Designing a minibinder against EcfA2

The target is the energy-coupling factor transporter ATP-binding protein EcfA2 from Staphylococcus aureus.

Target sequence: MTIRFDNVSYTYQKGTPYQHQAIHDVNTEFEQGKYYAIVGQTGSGKSTLIQNINALLKPTTGTVTVDDITITHKTKDKYIRPVRKRIGMVFQFPESQLFEDTVEREMIFGPKNFKMNLDEAKNYAHRLLMDLGFSRDVMSQSPFQMSGGQMRKIAIVSILAMNPDIIVVDEPTAGLDPQSKRQVMRLLKSLQTDENKAIILISHDMNEVARYADEVIVMKEGSIVSQTSPKELFKDKKKLADWHIGLPEIVQLQYDFEQKYQTKLKDIALTEEAFVSLYKEWQHEK

Starting binder sequence: MKLKLTKEEFHKLADSFDYVYLQYLPEYGKPAIVFTGKDYIYYFLKLDADEDTLEMELVRVEPNN

All structures and binding changes here come from computation, and none has been measured.

Problem: If we make Lys46Ile in the binder's fourth strand, do we lose predicted affinity?

Solution: No, we gain it. Lysine's hydrogen bonds to the backbone of target Ser96 and Leu98 disappear, but isoleucine rests against target Gln97, and binder Ile33 now reaches target Phe99. Nonpolar packing seems more valuable here than those bonds. This variant becomes the incumbent, the best design so far, against which each new trial is judged.

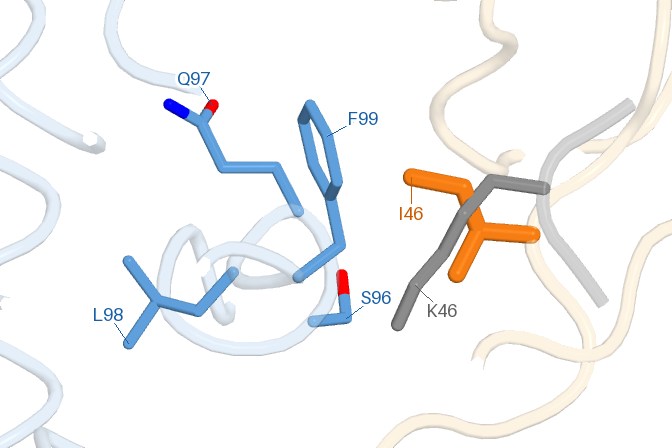
Lys46Ile beside target Ser96, Gln97, Leu98 and Phe99, with the old side chain gray, the new one orange and target residues blue. In every panel, a dashed line is a polar contact in that particular model; the text goes by what most predictions agree on, which may be fewer bonds.

Problem: Which direction does predicted binding move with Leu22Lys, in the second strand?

Solution: Upward, and the mutation is kept. Lysine preserves leucine's contacts with target Gln97, Phe99 and Phe109, while adding a salt bridge to Glu106 and a hydrogen bond to the Gln97 backbone. Its hydrocarbon stem probably stands in for leucine while its charged tip finds new partners.

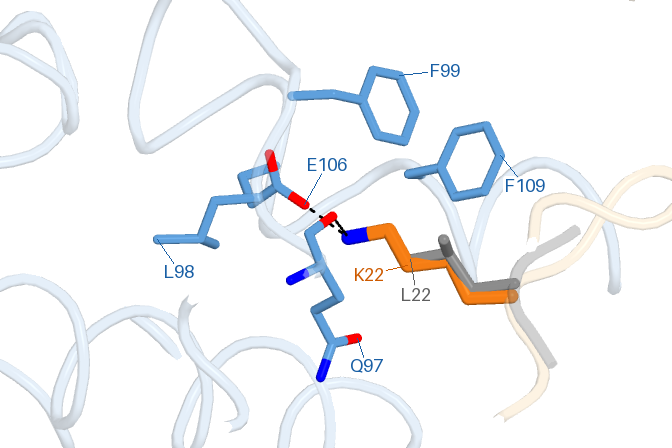
Leu22Lys with target Gln97, Phe99, Glu106 and Phe109.

Problem: Would the Ile46Glu variant be expected to bind less well than the incumbent?

Solution: Yes, far less well. Glutamate still meets target Gln97 and also touches Phe99, while binder Val20 loses target Phe109. The likely cost is a carboxylate shielded from water without a positive partner. Ile46 stays.

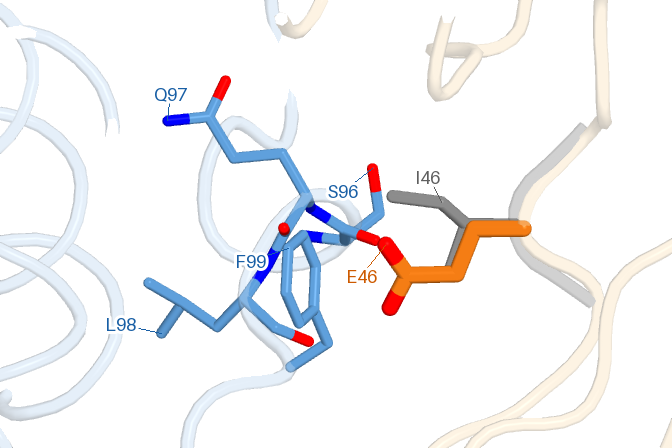
Ile46Glu with target Ser96, Gln97, Leu98 and Phe99.

Problem: Does Leu54His, in the fifth strand, do anything to predicted binding at all?

Solution: Yes, it weakens it greatly. Both side chains touch target Phe99, so the contacts alone do not explain the drop. A rigid, polar imidazole may suit that greasy ring less well than leucine, which we retain.

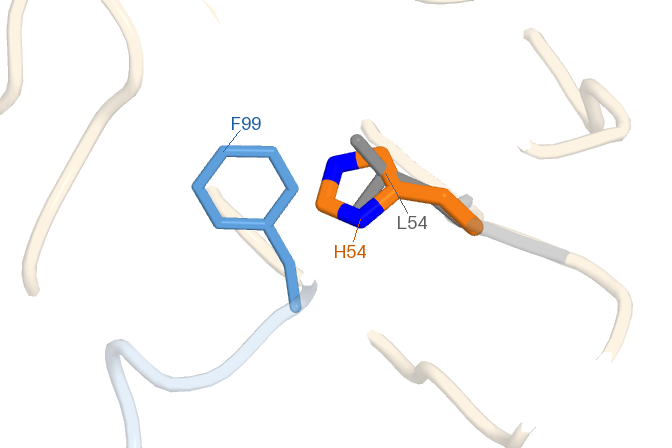
Leu54His beside target Phe99.

Problem: Is the variant with Lys22Arg and Gln23Val, both in the second strand, a stronger binder in the model?

Solution: No, it is predicted to be weaker, and is dropped. Arginine reproduces lysine's contacts, including the salt bridge to target Glu106. Valine gives up glutamine's contact with target Leu56 and its hydrogen bond to Arg84. That loss is a plausible cause, though neither mutation is tested alone.

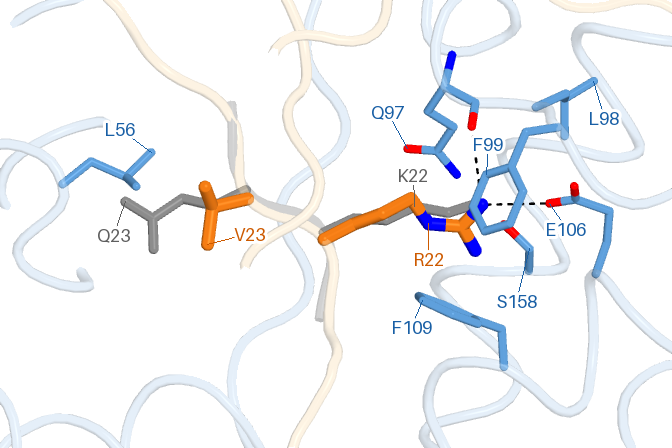
Lys22Arg and Gln23Val with target Leu56, Gln97, Phe99, Glu106 and Phe109.

Problem: If we make Tyr24Val in the second strand and Pro26His in the following loop, do we lose predicted affinity?

Solution: Yes, it falls, so the incumbent stands. Valine still touches target Phe91 but offers less surface than tyrosine. Histidine meets target Tyr12, whereas proline lay against Gln51. The smaller side chain, the loss of proline's rigidity or both could be responsible.

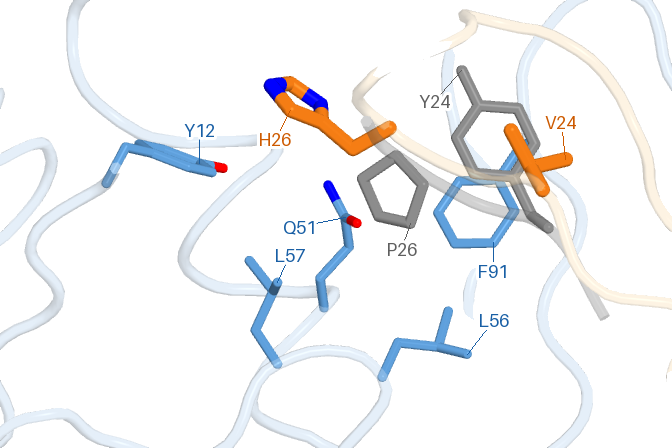
Tyr24Val and Pro26His with target Tyr12, Gln51, Leu56 and Phe91.

Problem: Which direction does predicted binding move with His11Arg, Tyr24Trp and Thr36Glu together?

Solution: Upward, and all three are carried forward. In the first helix, arginine replaces a hydrogen bond to target Glu100 with salt bridges to Glu100 and Asp101, although it lies close to the like-charged Arg105. Tryptophan's broader ring reaches target Leu56 as well as Phe91. In the third strand, where threonine had no lasting contact, glutamate pairs with target Arg81. Each looks helpful, but the credit belongs to the set.

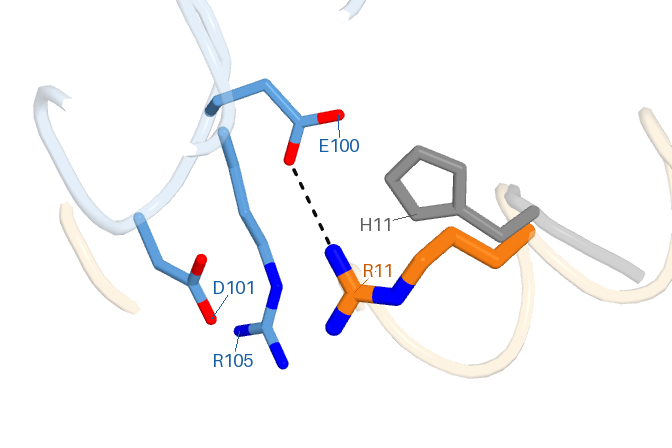
His11Arg with target Glu100, Asp101 and Arg105.

Problem: Would the variant with Ile46Met and Asp48Ser, both in the fourth strand, be expected to bind less well than the incumbent?

Solution: Yes, less well, and neither is kept. Methionine retains the contact with target Gln97 and adds Phe99, while position 48 makes no stable target contact as either residue. The contacts give no clear reason, though flexible methionine may cost more to hold in place than isoleucine.

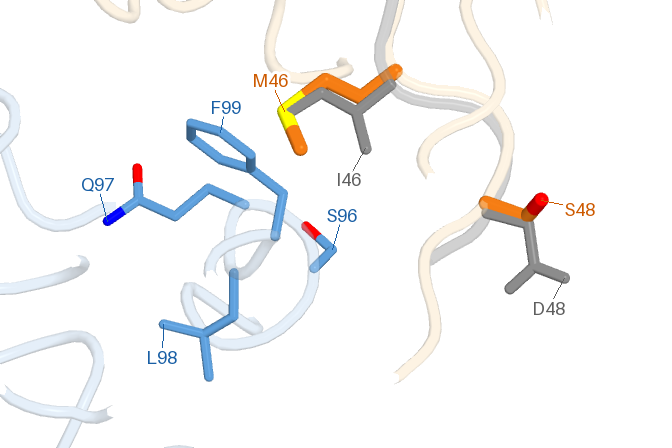
Ile46Met and Asp48Ser with target Ser96, Gln97, Leu98 and Phe99.

Problem: Do Arg11Tyr, Ile46Asp and Ala49Trp together do anything to predicted binding?

Solution: Yes, they weaken it severely, and the variant is discarded. The model cannot place this binder reliably, so its contacts are unknown. Tyrosine lacks the charge for arginine's salt bridges, aspartate puts an acid where glutamate fared badly, and tryptophan may crowd the spot where fourth-strand Ala49 meets target Phe99 and Phe144. Any of these could contribute.

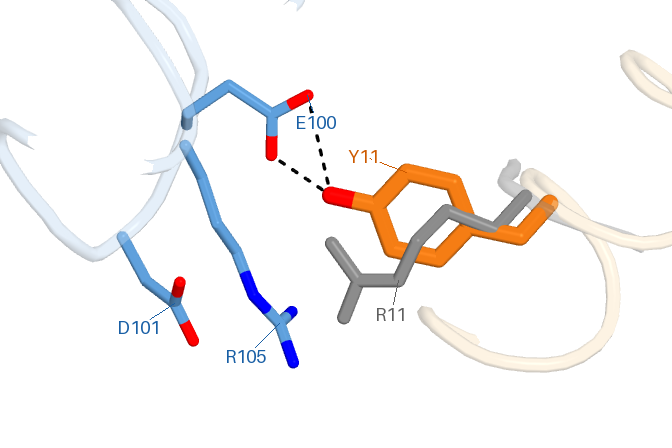
Arg11Tyr with target Glu100, Asp101 and Arg105.

Problem: Is the variant with Phe10Leu, Ala49Glu and Asn64Ile a stronger binder in the model?

Solution: No, it is predicted to be much weaker, and is set aside. In the first helix, leucine keeps phenylalanine's contact with target Phe99 but loses Phe109. Glutamate loses Phe99 and brings a charge against Phe144. Near the binder's end, isoleucine only grazes target Lys78, where asparagine had no consistent partner. New hydrogen bonds from binder Tyr43 and Asn65 to target Asp77 and Lys78 apparently cannot offset the poorer packing around the aromatic rings.

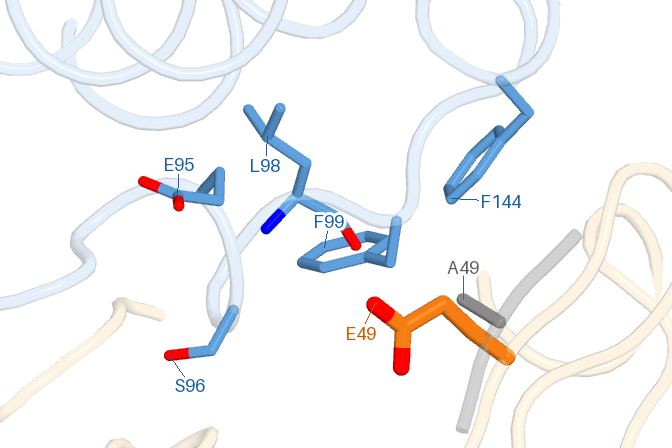
Ala49Glu with target Ser96, Leu98, Phe99 and Phe144.

Problem: If we make Pro31Thr in the third strand, do we lose predicted affinity?

Solution: No, it holds about level. Threonine keeps proline's contact with target Gln97 and loses Ser96, while binder Trp24 gains a hydrogen bond to target Gln51. The position seems to tolerate either small residue, and with no gain Pro31 remains.

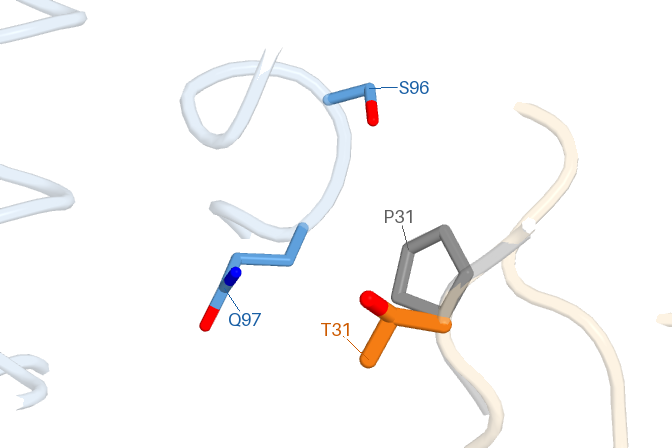
Pro31Thr with target Ser96 and Gln97.

Problem: Which direction does predicted binding move with Asp48Ser alone?

Solution: Nowhere; it stays about flat, and the incumbent is unchanged. Neither side chain engages the target consistently. This points to methionine as the cause of the decline when Ile46Met and Asp48Ser came together.

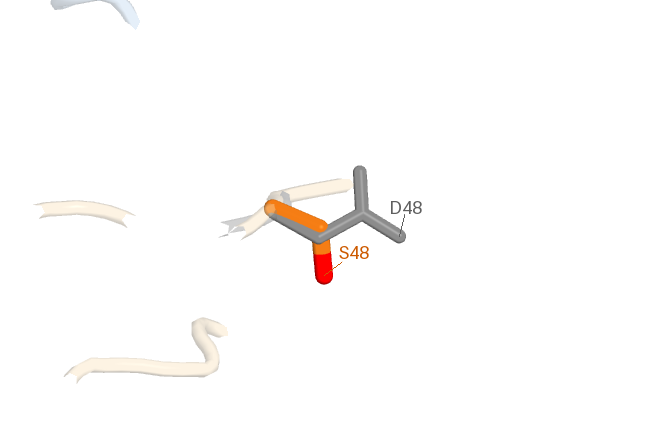
Asp48Ser, with no target residue near enough to be drawn.

Problem: Would the variant with Phe10Tyr and Ile46Val be expected to bind less well than the incumbent?

Solution: Yes, far less well, so both are rejected. Tyrosine keeps target Phe99 but, like leucine before it, loses Phe109. Valine, one carbon shorter than isoleucine, loses target Gln97 and merely brushes Ser96. Their shares cannot be separated, but so large a drop from an added hydroxyl and a missing carbon suggests an exacting fit.

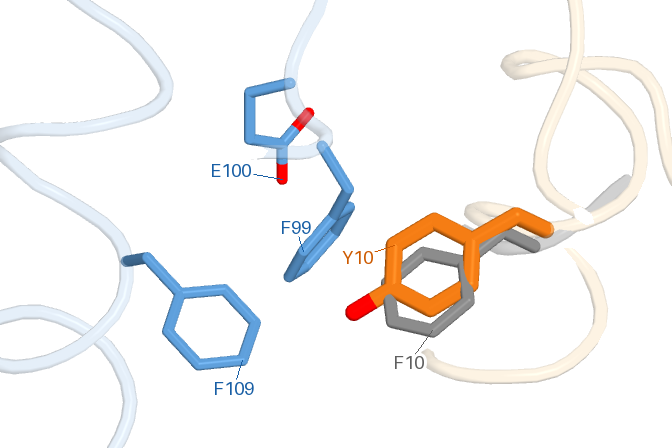
Phe10Tyr with target Phe99, Glu100 and Phe109.

Problem: Do Lys22Glu, Glu62Arg and Asn65Gln together do anything to predicted binding?

Solution: Yes, they weaken it sharply, and none is kept. Glutamate at 22 loses target Gln97 and faces Glu106 with a like charge, ending that salt bridge. In the fifth strand, arginine does the reverse, turning a repulsion with target Asp77 into a salt bridge. The terminal residue only skims the target either way. Given the earlier gain from Lys22 alone, its charge reversal is the likeliest cause.

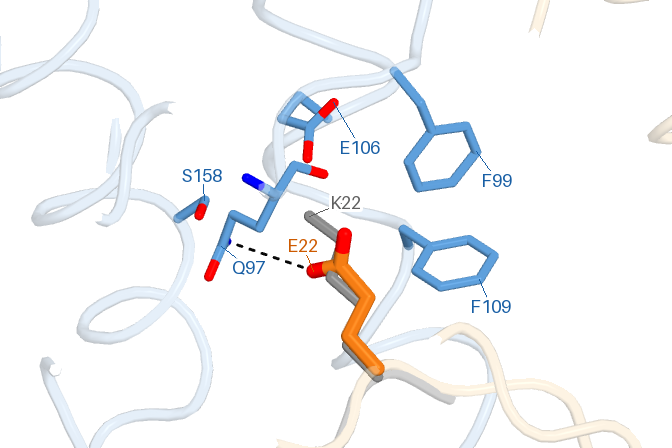
Lys22Glu with target Gln97, Phe99, Glu106 and Phe109.

Problem: Is the variant with Tyr19Ile and Ile33Phe a stronger binder in the model?

Solution: Yes, it is predicted to be stronger and becomes the incumbent. In the second strand, tyrosine hardly reached target Asn113, whereas isoleucine sits against Asn113 and Phe114. In the third, phenylalanine spans target Phe99 and Phe109, where isoleucine met only Phe99. Fuller nonpolar packing probably explains the pair's gain.

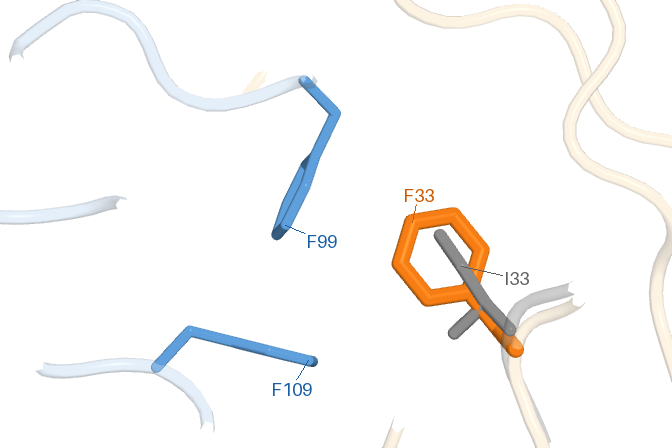
Ile33Phe with target Phe99 and Phe109.

This design is the best overall. It carries His11Arg, Tyr19Ile, Leu22Lys, Tyr24Trp, Ile33Phe, Thr36Glu and Lys46Ile, has a confidently modelled interface, and is predicted to bind far better than the starting design.

Final binder sequence: MKLKLTKEEFRKLADSFDIVYKQWLPEYGKPAFVFEGKDYIYYFLILDADEDTLEMELVRVEPNN

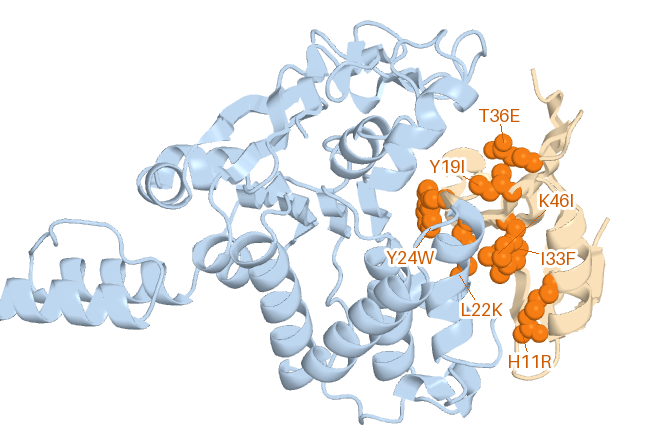
The whole final complex, with the target pale blue, the binder pale orange and side chains that differ from the start as orange spheres.

The predictions favor a close nonpolar fit around the target's Phe99 and Phe109, supplied by binder Phe10, Val20, Phe33, Ala49 and Leu54. Beside target Gln97, binder position 46 does best with isoleucine. Position 22 favors lysine, whose stem lies against both rings while its tip pairs with target Glu106.

Further out, the favored design sets binder Arg11 against target Glu100 and Asp101, Glu36 against Arg81, Gln23 against Arg84, Trp24 against Leu56 and Phe91, and Ile19 against Phe114. The evidence for these comes only from combined mutations. Binder positions 31 and 48 tolerate the small polar residues tried.

The predictions argue against glutamate or methionine at binder position 46 and histidine at 54. Less directly, they discourage an acid at 22, replacing Phe10, and bulk or charge at 49.